# Designing a minibinder against a glycerol-3-phosphate responsive antiterminator

The target was a glycerol-3-phosphate responsive antiterminator from an Atribacteria bacterium, possibly a single domain of the full protein.

Target sequence: MQDLRDCFIEHPIIASIRNDLDFKYALNSKVAALFILHGDIFNIPRIMKECKNRNKLVFLHMDLIKGIGRDKEGIIYLAKKELCNGIVTTKSNLINIAKKEGLIAIQRLFLLDSAALKTGEQLLKHNQPDAVEILPGIAAPYFIEHIYKKLLCPVIAGGLISDKDEIEELFQKGVLAVSTSIKELW

Its site combined hydrophobic residues (F110, L111, L112, L135, P136, I138, A139, L160) with polar or charged ones (R108, D113, S114, Y142, S162, E166). The binder, a helical protein of 64 residues, faced this surface with its second and third helices.

Starting binder sequence: MSEEESEEISWKAIMAKRRLRRQIEELRKKGDKDSIIMIYIREFMLRKLDKNPNLVKVIEEMLQ

Structure prediction before any mutation:
């Protein structure tokens, strides 16, 4: 995971992008990576081209993508056409497919009960994503403490993060990067 | 944001808070170690909704 960790050394904030206005703002920000939540078959090529020109990584949110299959063939298409650098998804079956095709694969986990913690541990053992995004972000330190004794997987904190103090605390507790849709935090 | 959209968000935030409080009460009855952190997370969500009702959409996605 040296390459993924390297992109967050100087500015460990990921911009979560819900629309084209926020996209334009993120392109001019310090973030090294974007999570694209509004991707579709028509806008993805432009998004990738503009980000590549700005040396920014593109991660497509496969759970929300439109016009491209949320399946093996969709992943292969995205990889072969070079339409993203990676994906983020709750669909664990897509993780190994994406990695096999040379994409960075980030597993999303909602940590709202103890069953989710057990499931997340099992998924990381089975699929070995390049990173895990824990939602809500304040749950990420708890997940790190749980997996540190068993697995060493880079953790991204996402969801409901709204100020710099929250972000600083997360970094102090071992979070690799923070994803947020709040432009002021990019 | 229109006045109609703002009123809808306020209503959804009220309902989301009720759901969170009910879940916290259920977690307190279980009383195990994992329930403590799950209560903490939900209390955090309540505080976020108090400050910004627009977060109800994100919170509802997490709770489904």
């Amino acid at each position: 995971m040296q390459d993924l960790r390297d992109c967050f050394i100087e500015h460990p904030i990921i911009a979560s992008i819900r629309n084209d206005l926020d996209f334009k703002y993120a392109l001019n920000s310090k973030v090294a990576a974007l999570f694209i939540l509004h991707g579709d078959i028509f806008n993805i090529p432009r998004i990738m081209k503009e980000c590549k020109n700005r040396n920014k990584l593109v991660f497509l949110h496969m759970d929300l993508i439109k016009g491209i299959g949320r399946d093996k063939e969709g992943i292969i298409y995205l990889a072969k056409k070079e339409l993203c650098n990676g994906i983020v998804t709750t669909k664990s079956n897509l993780i190994n497919i994406a990695k096999k095709e040379g994409l960075i694969a980030i597993q999303r986990l909602f940590l709202l009960d103890s069953a989710a913690l057990k499931t997340g541990e099992q998924l990381l053992k089975h699929n070995q994503p390049d990173a895990v995004e824990i939602l809500p972000g304040i749950a990420a330190p708890y997940f790190i403490e749980h997996i540190y004794k068993k697995l060493l997987c880079p953790v991204i904190a996402g969801g409901l993060i709204s100020d710099k103090d929250e972000i600083e605390e997360l970094f102090q507790k071992g979070v690799l990067a923070v994803s947020t849709s709040i432009k002021e935090l990019w | 944001m229109s006045e109609e959209e703002s009123e809808e968000i306020s209503w959804k935030a009220i309902m989301a808070k009720r759901r969170l409080r009910r879940q916290i009460e259920e977690l307190r009855k279980k009383g195990d170690k994992d329930s403590i952190i799950m209560i903490y997370i939900r209390e955090f969500m309540l505080r976020k909704l108090d400050k910004n009702p627009n977060l109800v959409k994100v919170i509802e996605e997490m709770l489904q």

All structures and outcomes here were computed, and none was checked by experiment. A script chose the replacements, always in the binder, and each candidate was built from and compared with the working design, the best one up to that point.

1. With M45D and L55A, predicted affinity fell far below that of the working design. On helix 2, M45 had rested against the target's L112, P136 and L160, while L55 on helix 3 had also met L160. No reliable pose emerged. Burying a charge in this greasy patch while shortening a neighbor was probably costly.

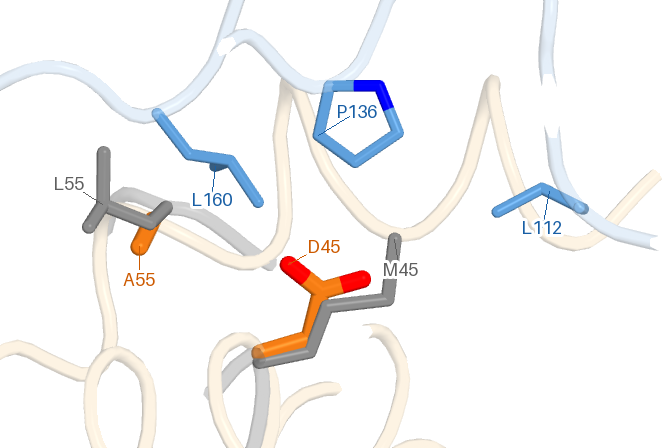
M45D and L55A overlaid on the earlier pose near L112, P136 and L160, with old side chains gray, new ones orange and target residues blue. These views use one predicted model apiece and draw its polar contacts as dashes; only those that persist from model to model count as bonds in the text.

2. With M45Y and L55I, the binder likely ranked below the working design. I55 still met the target's L160, but Y45 kept P136 and L160 without reaching L112, and the binder's M62 lost P136. A rigid ring may have fitted less well than flexible methionine.

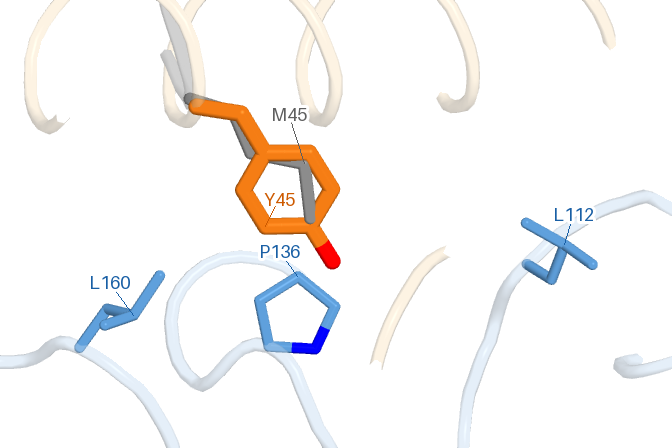
M45Y beside the target's L112, P136 and L160.

3. Carrying Y40G and F44P, the binder was expected to attach less firmly. Both helix 2 rings had leaned on the target's I138. G40 only grazed it, and P44 kept it but gave up L160. The binder's D34 also lost the target's S114 and Y142. Glycine and proline both tend to destabilize helices, which may have compounded the lost packing.

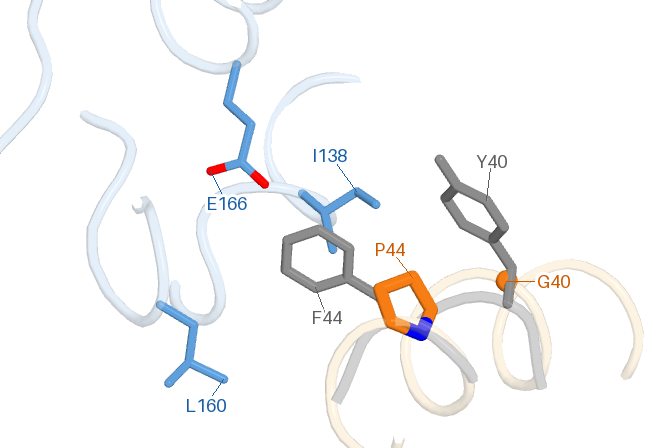
F44P and Y40G with the target's I138, L160 and E166.

4. The binder bearing K48R and M62E was predicted to stick far worse, and had no dependable pose. K48 had hydrogen-bonded to the target's S162 and L160 backbone and formed a salt bridge with E166. M62, on helix 3, had nestled among the target's F110, L135, P136, G159 and L160. Arginine preserved the positive charge, so glutamate in a hydrophobic pocket was the likelier problem, though neither was tried alone.

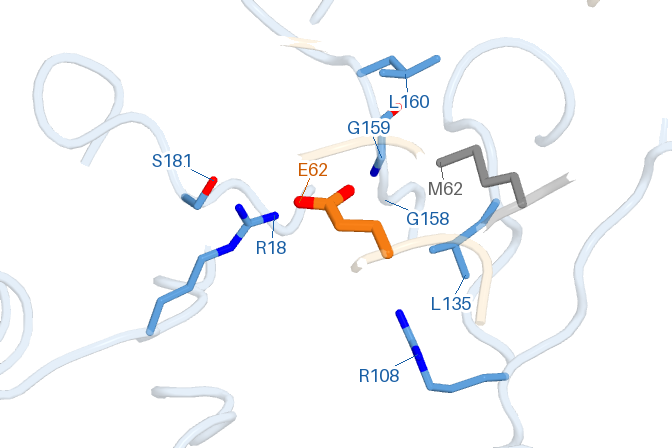
M62E overlaid on the earlier pose, among target residues including R108, L135, G159 and L160.

5. Upon M38N and L63M, the modelled complex formed less readily. On helix 2, M38 had covered the target's L112 and D113. N38 kept D113 and hydrogen-bonded to the S114 backbone but left L112, while the binder's D34 lost its bond to Y142. On helix 3, M63 settled against L112, which L63 had only brushed. These gains apparently did not repay the losses.

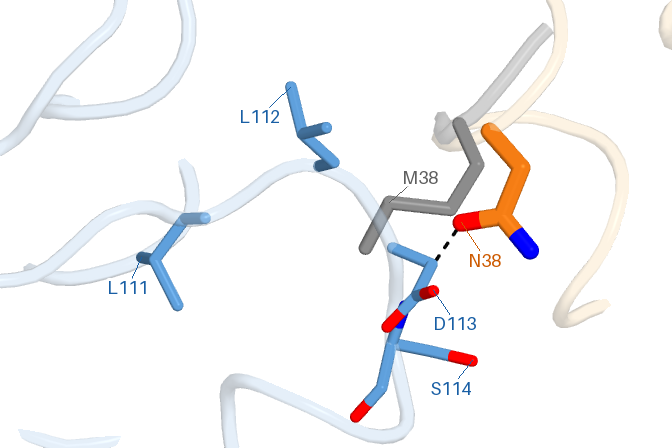
M38N beside the target's L111, L112, D113 and S114.

6. D34P and R42M seemed to hurt predicted binding. P34 still touched the target's S114 but could not make aspartate's hydrogen bond to Y142. Further along helix 2, M42 lost arginine's hydrogen bond to the target's L112 backbone and scarcely reached that residue. Either polar link could have mattered.

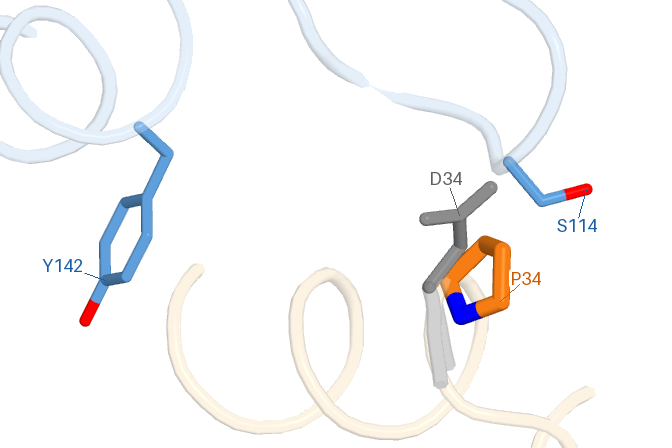
D34P near the target's S114 and Y142.

7. For R42W and M62P, predicted affinity declined steeply, and no trustworthy pose was found. Tryptophan replaced the arginine that had bonded to the target's L112 backbone. Proline lacked methionine's reach into the pocket by the target's F110 and L135, and may also have distorted helix 3.

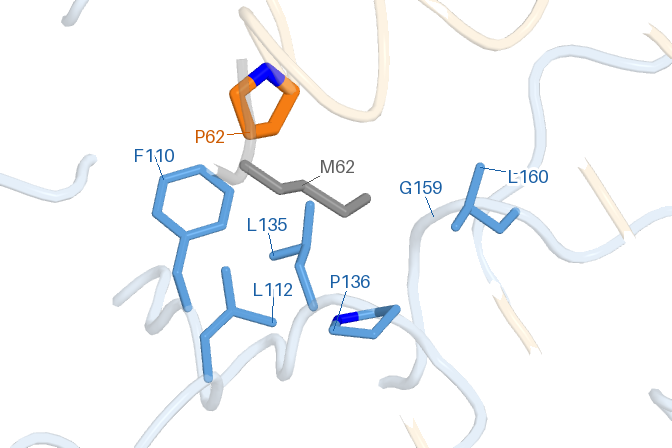
M62P overlaid on the earlier pose, by the target's F110, L135, P136 and L160.

8. With D34E and L63M, the binder likely ranked alongside the working design. E34 lost the hydrogen bond to the target's Y142 and only skimmed it, S114 and L117, while M63 again met L112. The bond thus looked dispensable, unless M63 compensated for it. Since L63M was tolerated here, suspicion for candidate 5 shifted toward M38N.

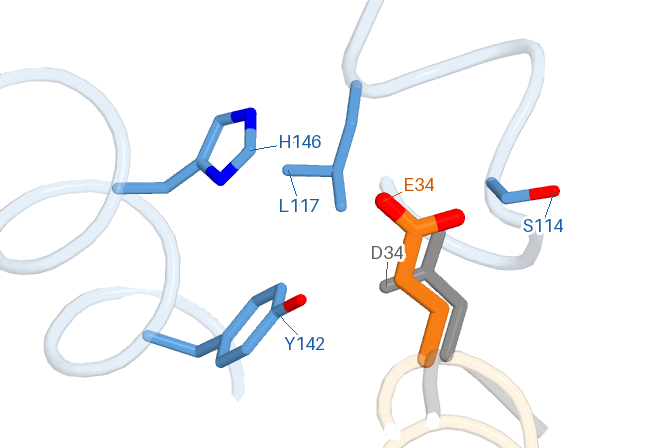
D34E with the target's S114, L117, Y142 and H146.

9. Carrying D34N and L63I, the binder was expected to hold the target less firmly. N34 kept the hydrogen bond to the target's Y142 and traded S114 for L117. I63, like the leucine before it, hardly touched the target's L112. These small shifts did not explain the decline.

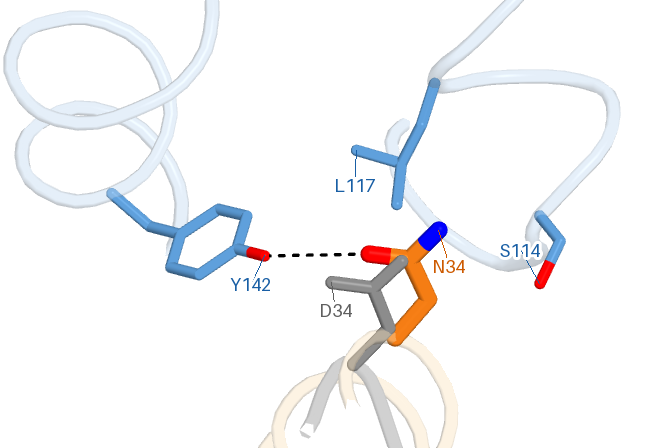
D34N beside the target's S114, L117 and Y142.

10. The binder bearing I37W and I41Y was predicted to stick much worse than the working design. One turn apart on helix 2, I37 had lain against the target's Y142, and I41 against P136 and A139. The model gave no convincing pose, plausibly because the large rings crowded a closely fitting surface.

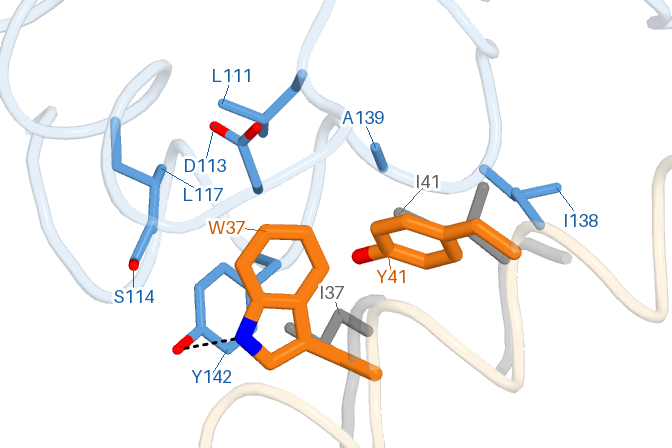
I41Y and I37W overlaid on the earlier pose, near target residues including I138, A139 and Y142.

11. Upon D34L and R42Y, the modelled complex formed less readily. L34 kept the target's S114 but lost the bond to Y142. Y42 preserved a hydrogen bond to the target's L112 backbone and added packing there, while the binder's M45 slipped off P136. Keeping that backbone bond was evidently not enough.

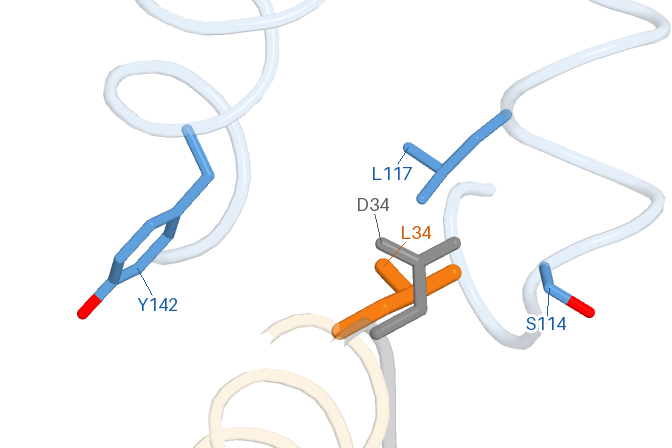
D34L near the target's S114, L117 and Y142.

12. I41L and M62F seemed to weaken predicted binding. L41 kept the target's A139 but exchanged P136 for L112 and I138. F62 occupied much the same pocket as methionine, gaining L112 and losing G159. The binder's M45 also left P136, and D34 lost its bond to Y142. Both new side chains were hydrophobic, so shape probably mattered too.

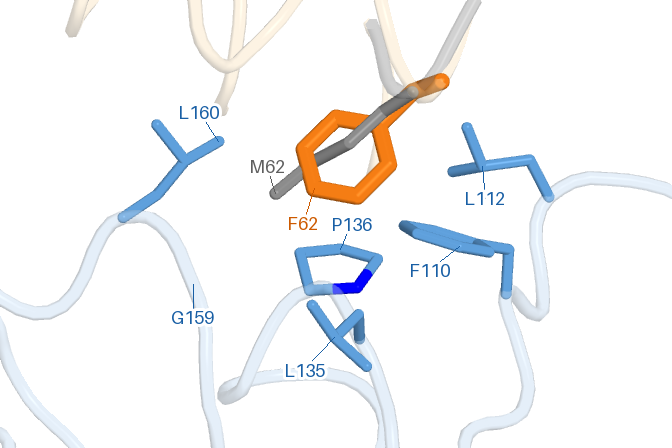
M62F among the target's F110, L112, L135, P136, G159 and L160.

13. For D34F and I41P, predicted affinity dropped below that of the working design. F34 lay on the target's L117 instead of S114 and Y142. P41 kept P136 but lost A139, and the binder's M45 let go of L160. A proline in the middle of helix 2 may have disturbed the packing around it.

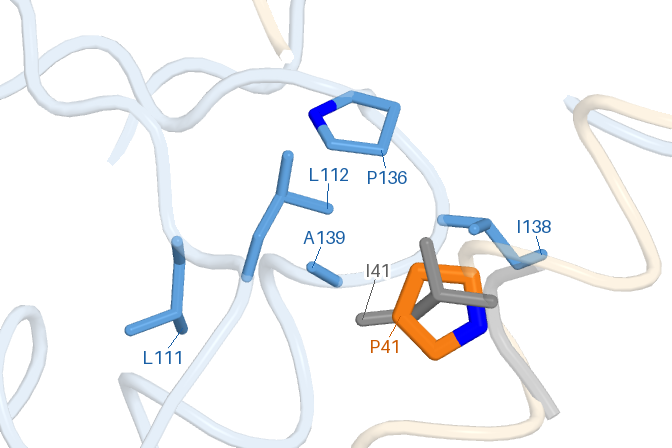
I41P with the target's L111, L112, P136, I138 and A139.

14. With I59F and L63F, the binder likely ranked lower than the working design. On helix 3, F59 kept isoleucine's contact with the target's L160, and F63 pressed more fully on L112. However, the binder's M45 lost both P136 and L160, suggesting that the added bulk displaced existing packing.

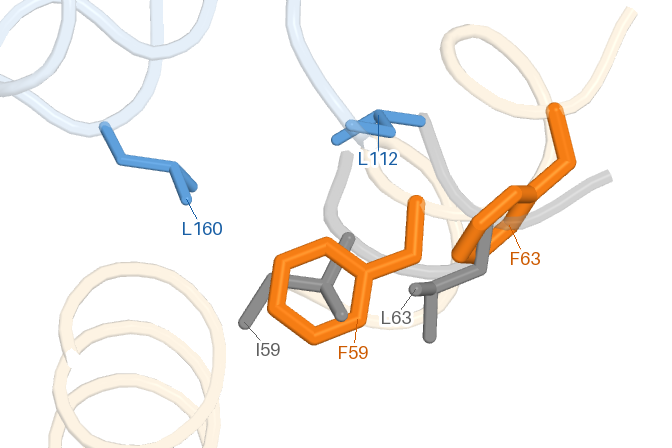
I59F and L63F beside the target's L112 and L160.

15. Carrying Q23N and M38F, the binder was expected to attach more firmly, and it became the working design. Position 23, on helix 1, had no lasting target contact before or after. F38 kept methionine's hold on the target's L112 and D113 and extended it to L111, S114 and Y142. The binder's E61 also gained a salt bridge with R108 and contact with F110. The ring's broader coverage was the likeliest cause, although it was not tested alone.

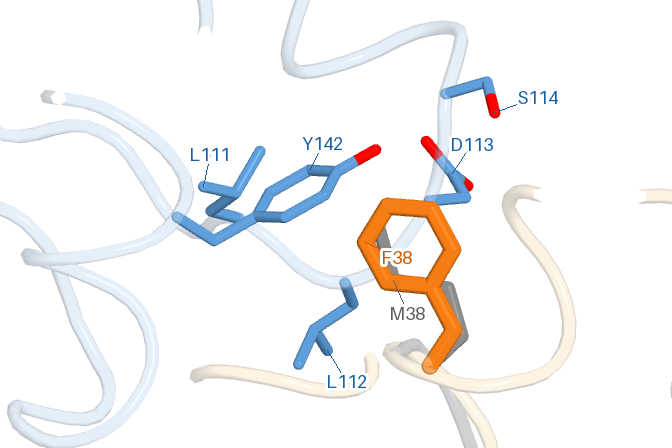
M38F with the target's L111, L112, D113, S114 and Y142.

16. The binder bearing D34A and I37V was predicted to stick about as well as the new working design, which was kept. A34 gave up aspartate's hydrogen bonds to the target's S114 and Y142, while the smaller V37 still rested on Y142. Again, the bonds at position 34 looked optional.

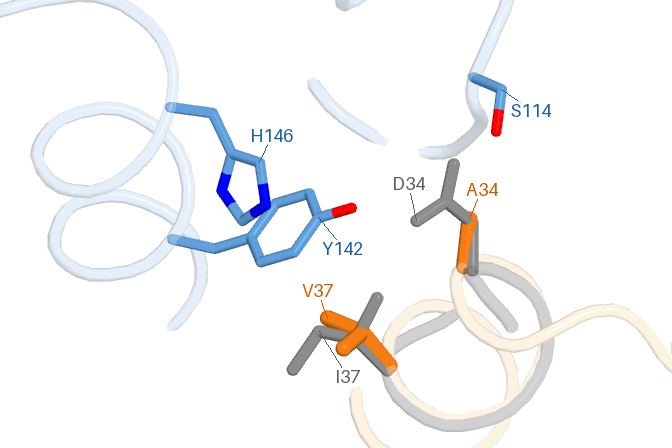
D34A and I37V near the target's S114, Y142 and H146.

17. Upon F44H and L55N, the modelled complex formed more readily, and both replacements were carried forward. F44 had touched the target's I138, L160 and E166, whereas H44 kept only I138. N55 met L160, as leucine had. Polar side chains may have suited these positions if they were partly exposed to water, but the contacts did not account for the gain.

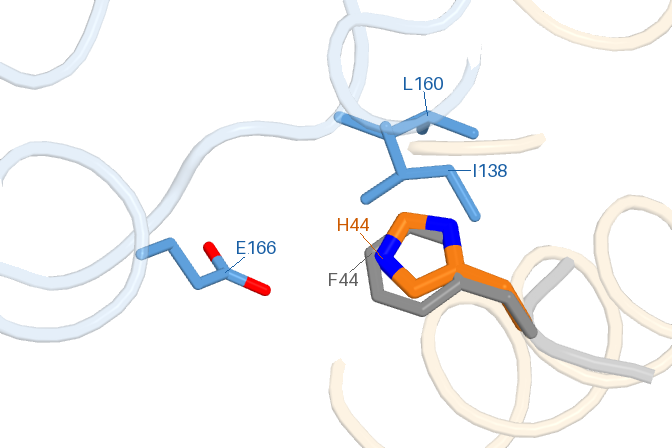
F44H beside the target's I138, L160 and E166.

Candidate 17 was the best overall, carrying Q23N, M38F, F44H and L55N. Its predicted binding was far better than that of the starting design, and its interface was modelled with confidence.

Final binder sequence: MSEEESEEISWKAIMAKRRLRRNIEELRKKGDKDSIIFIYIREHMLRKLDKNPNNVKVIEEMLQ

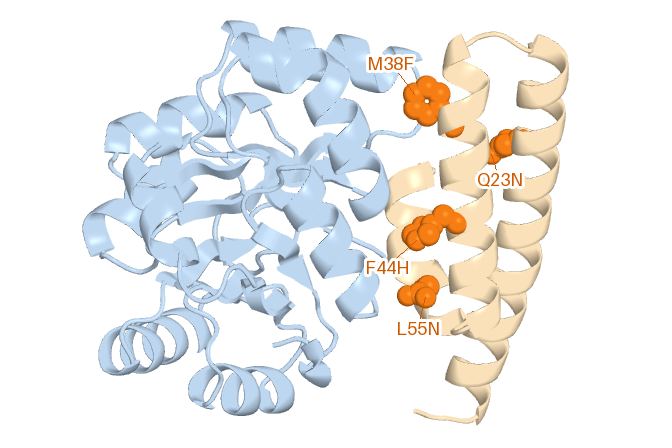
The final complex, with the target pale blue, the binder pale orange and the side chains that differ from the start as orange spheres.

Replacements always came in pairs, so preferences at single positions remained inferences. The predictions favored a hydrophobic core of carefully matched shapes: phenylalanine at binder position 38 over the target's L111 to S114, a compact aliphatic side chain at 37 against Y142, and isoleucine at 41 on P136, I138 and A139. They also favored keeping the binder's M45 on P136, Y40 on I138, I59 on L160, and M62 in the pocket lined by F110, L135, P136 and L160.

Around that core, the best model kept the binder's R42 bonded to the target's L112 backbone, K48 engaging S162, E166 and the L160 backbone, and E61 paired with R108. Histidine at 44 and asparagine at 55 were favored together. Position 34 tolerated glutamate or alanine, although no replacement there came with a gain. The predictions argued against acidic side chains at 45 or 62, prolines in the contacting helices, and bulky rings at 37, 41, 42, 45, 59, 62 or 63.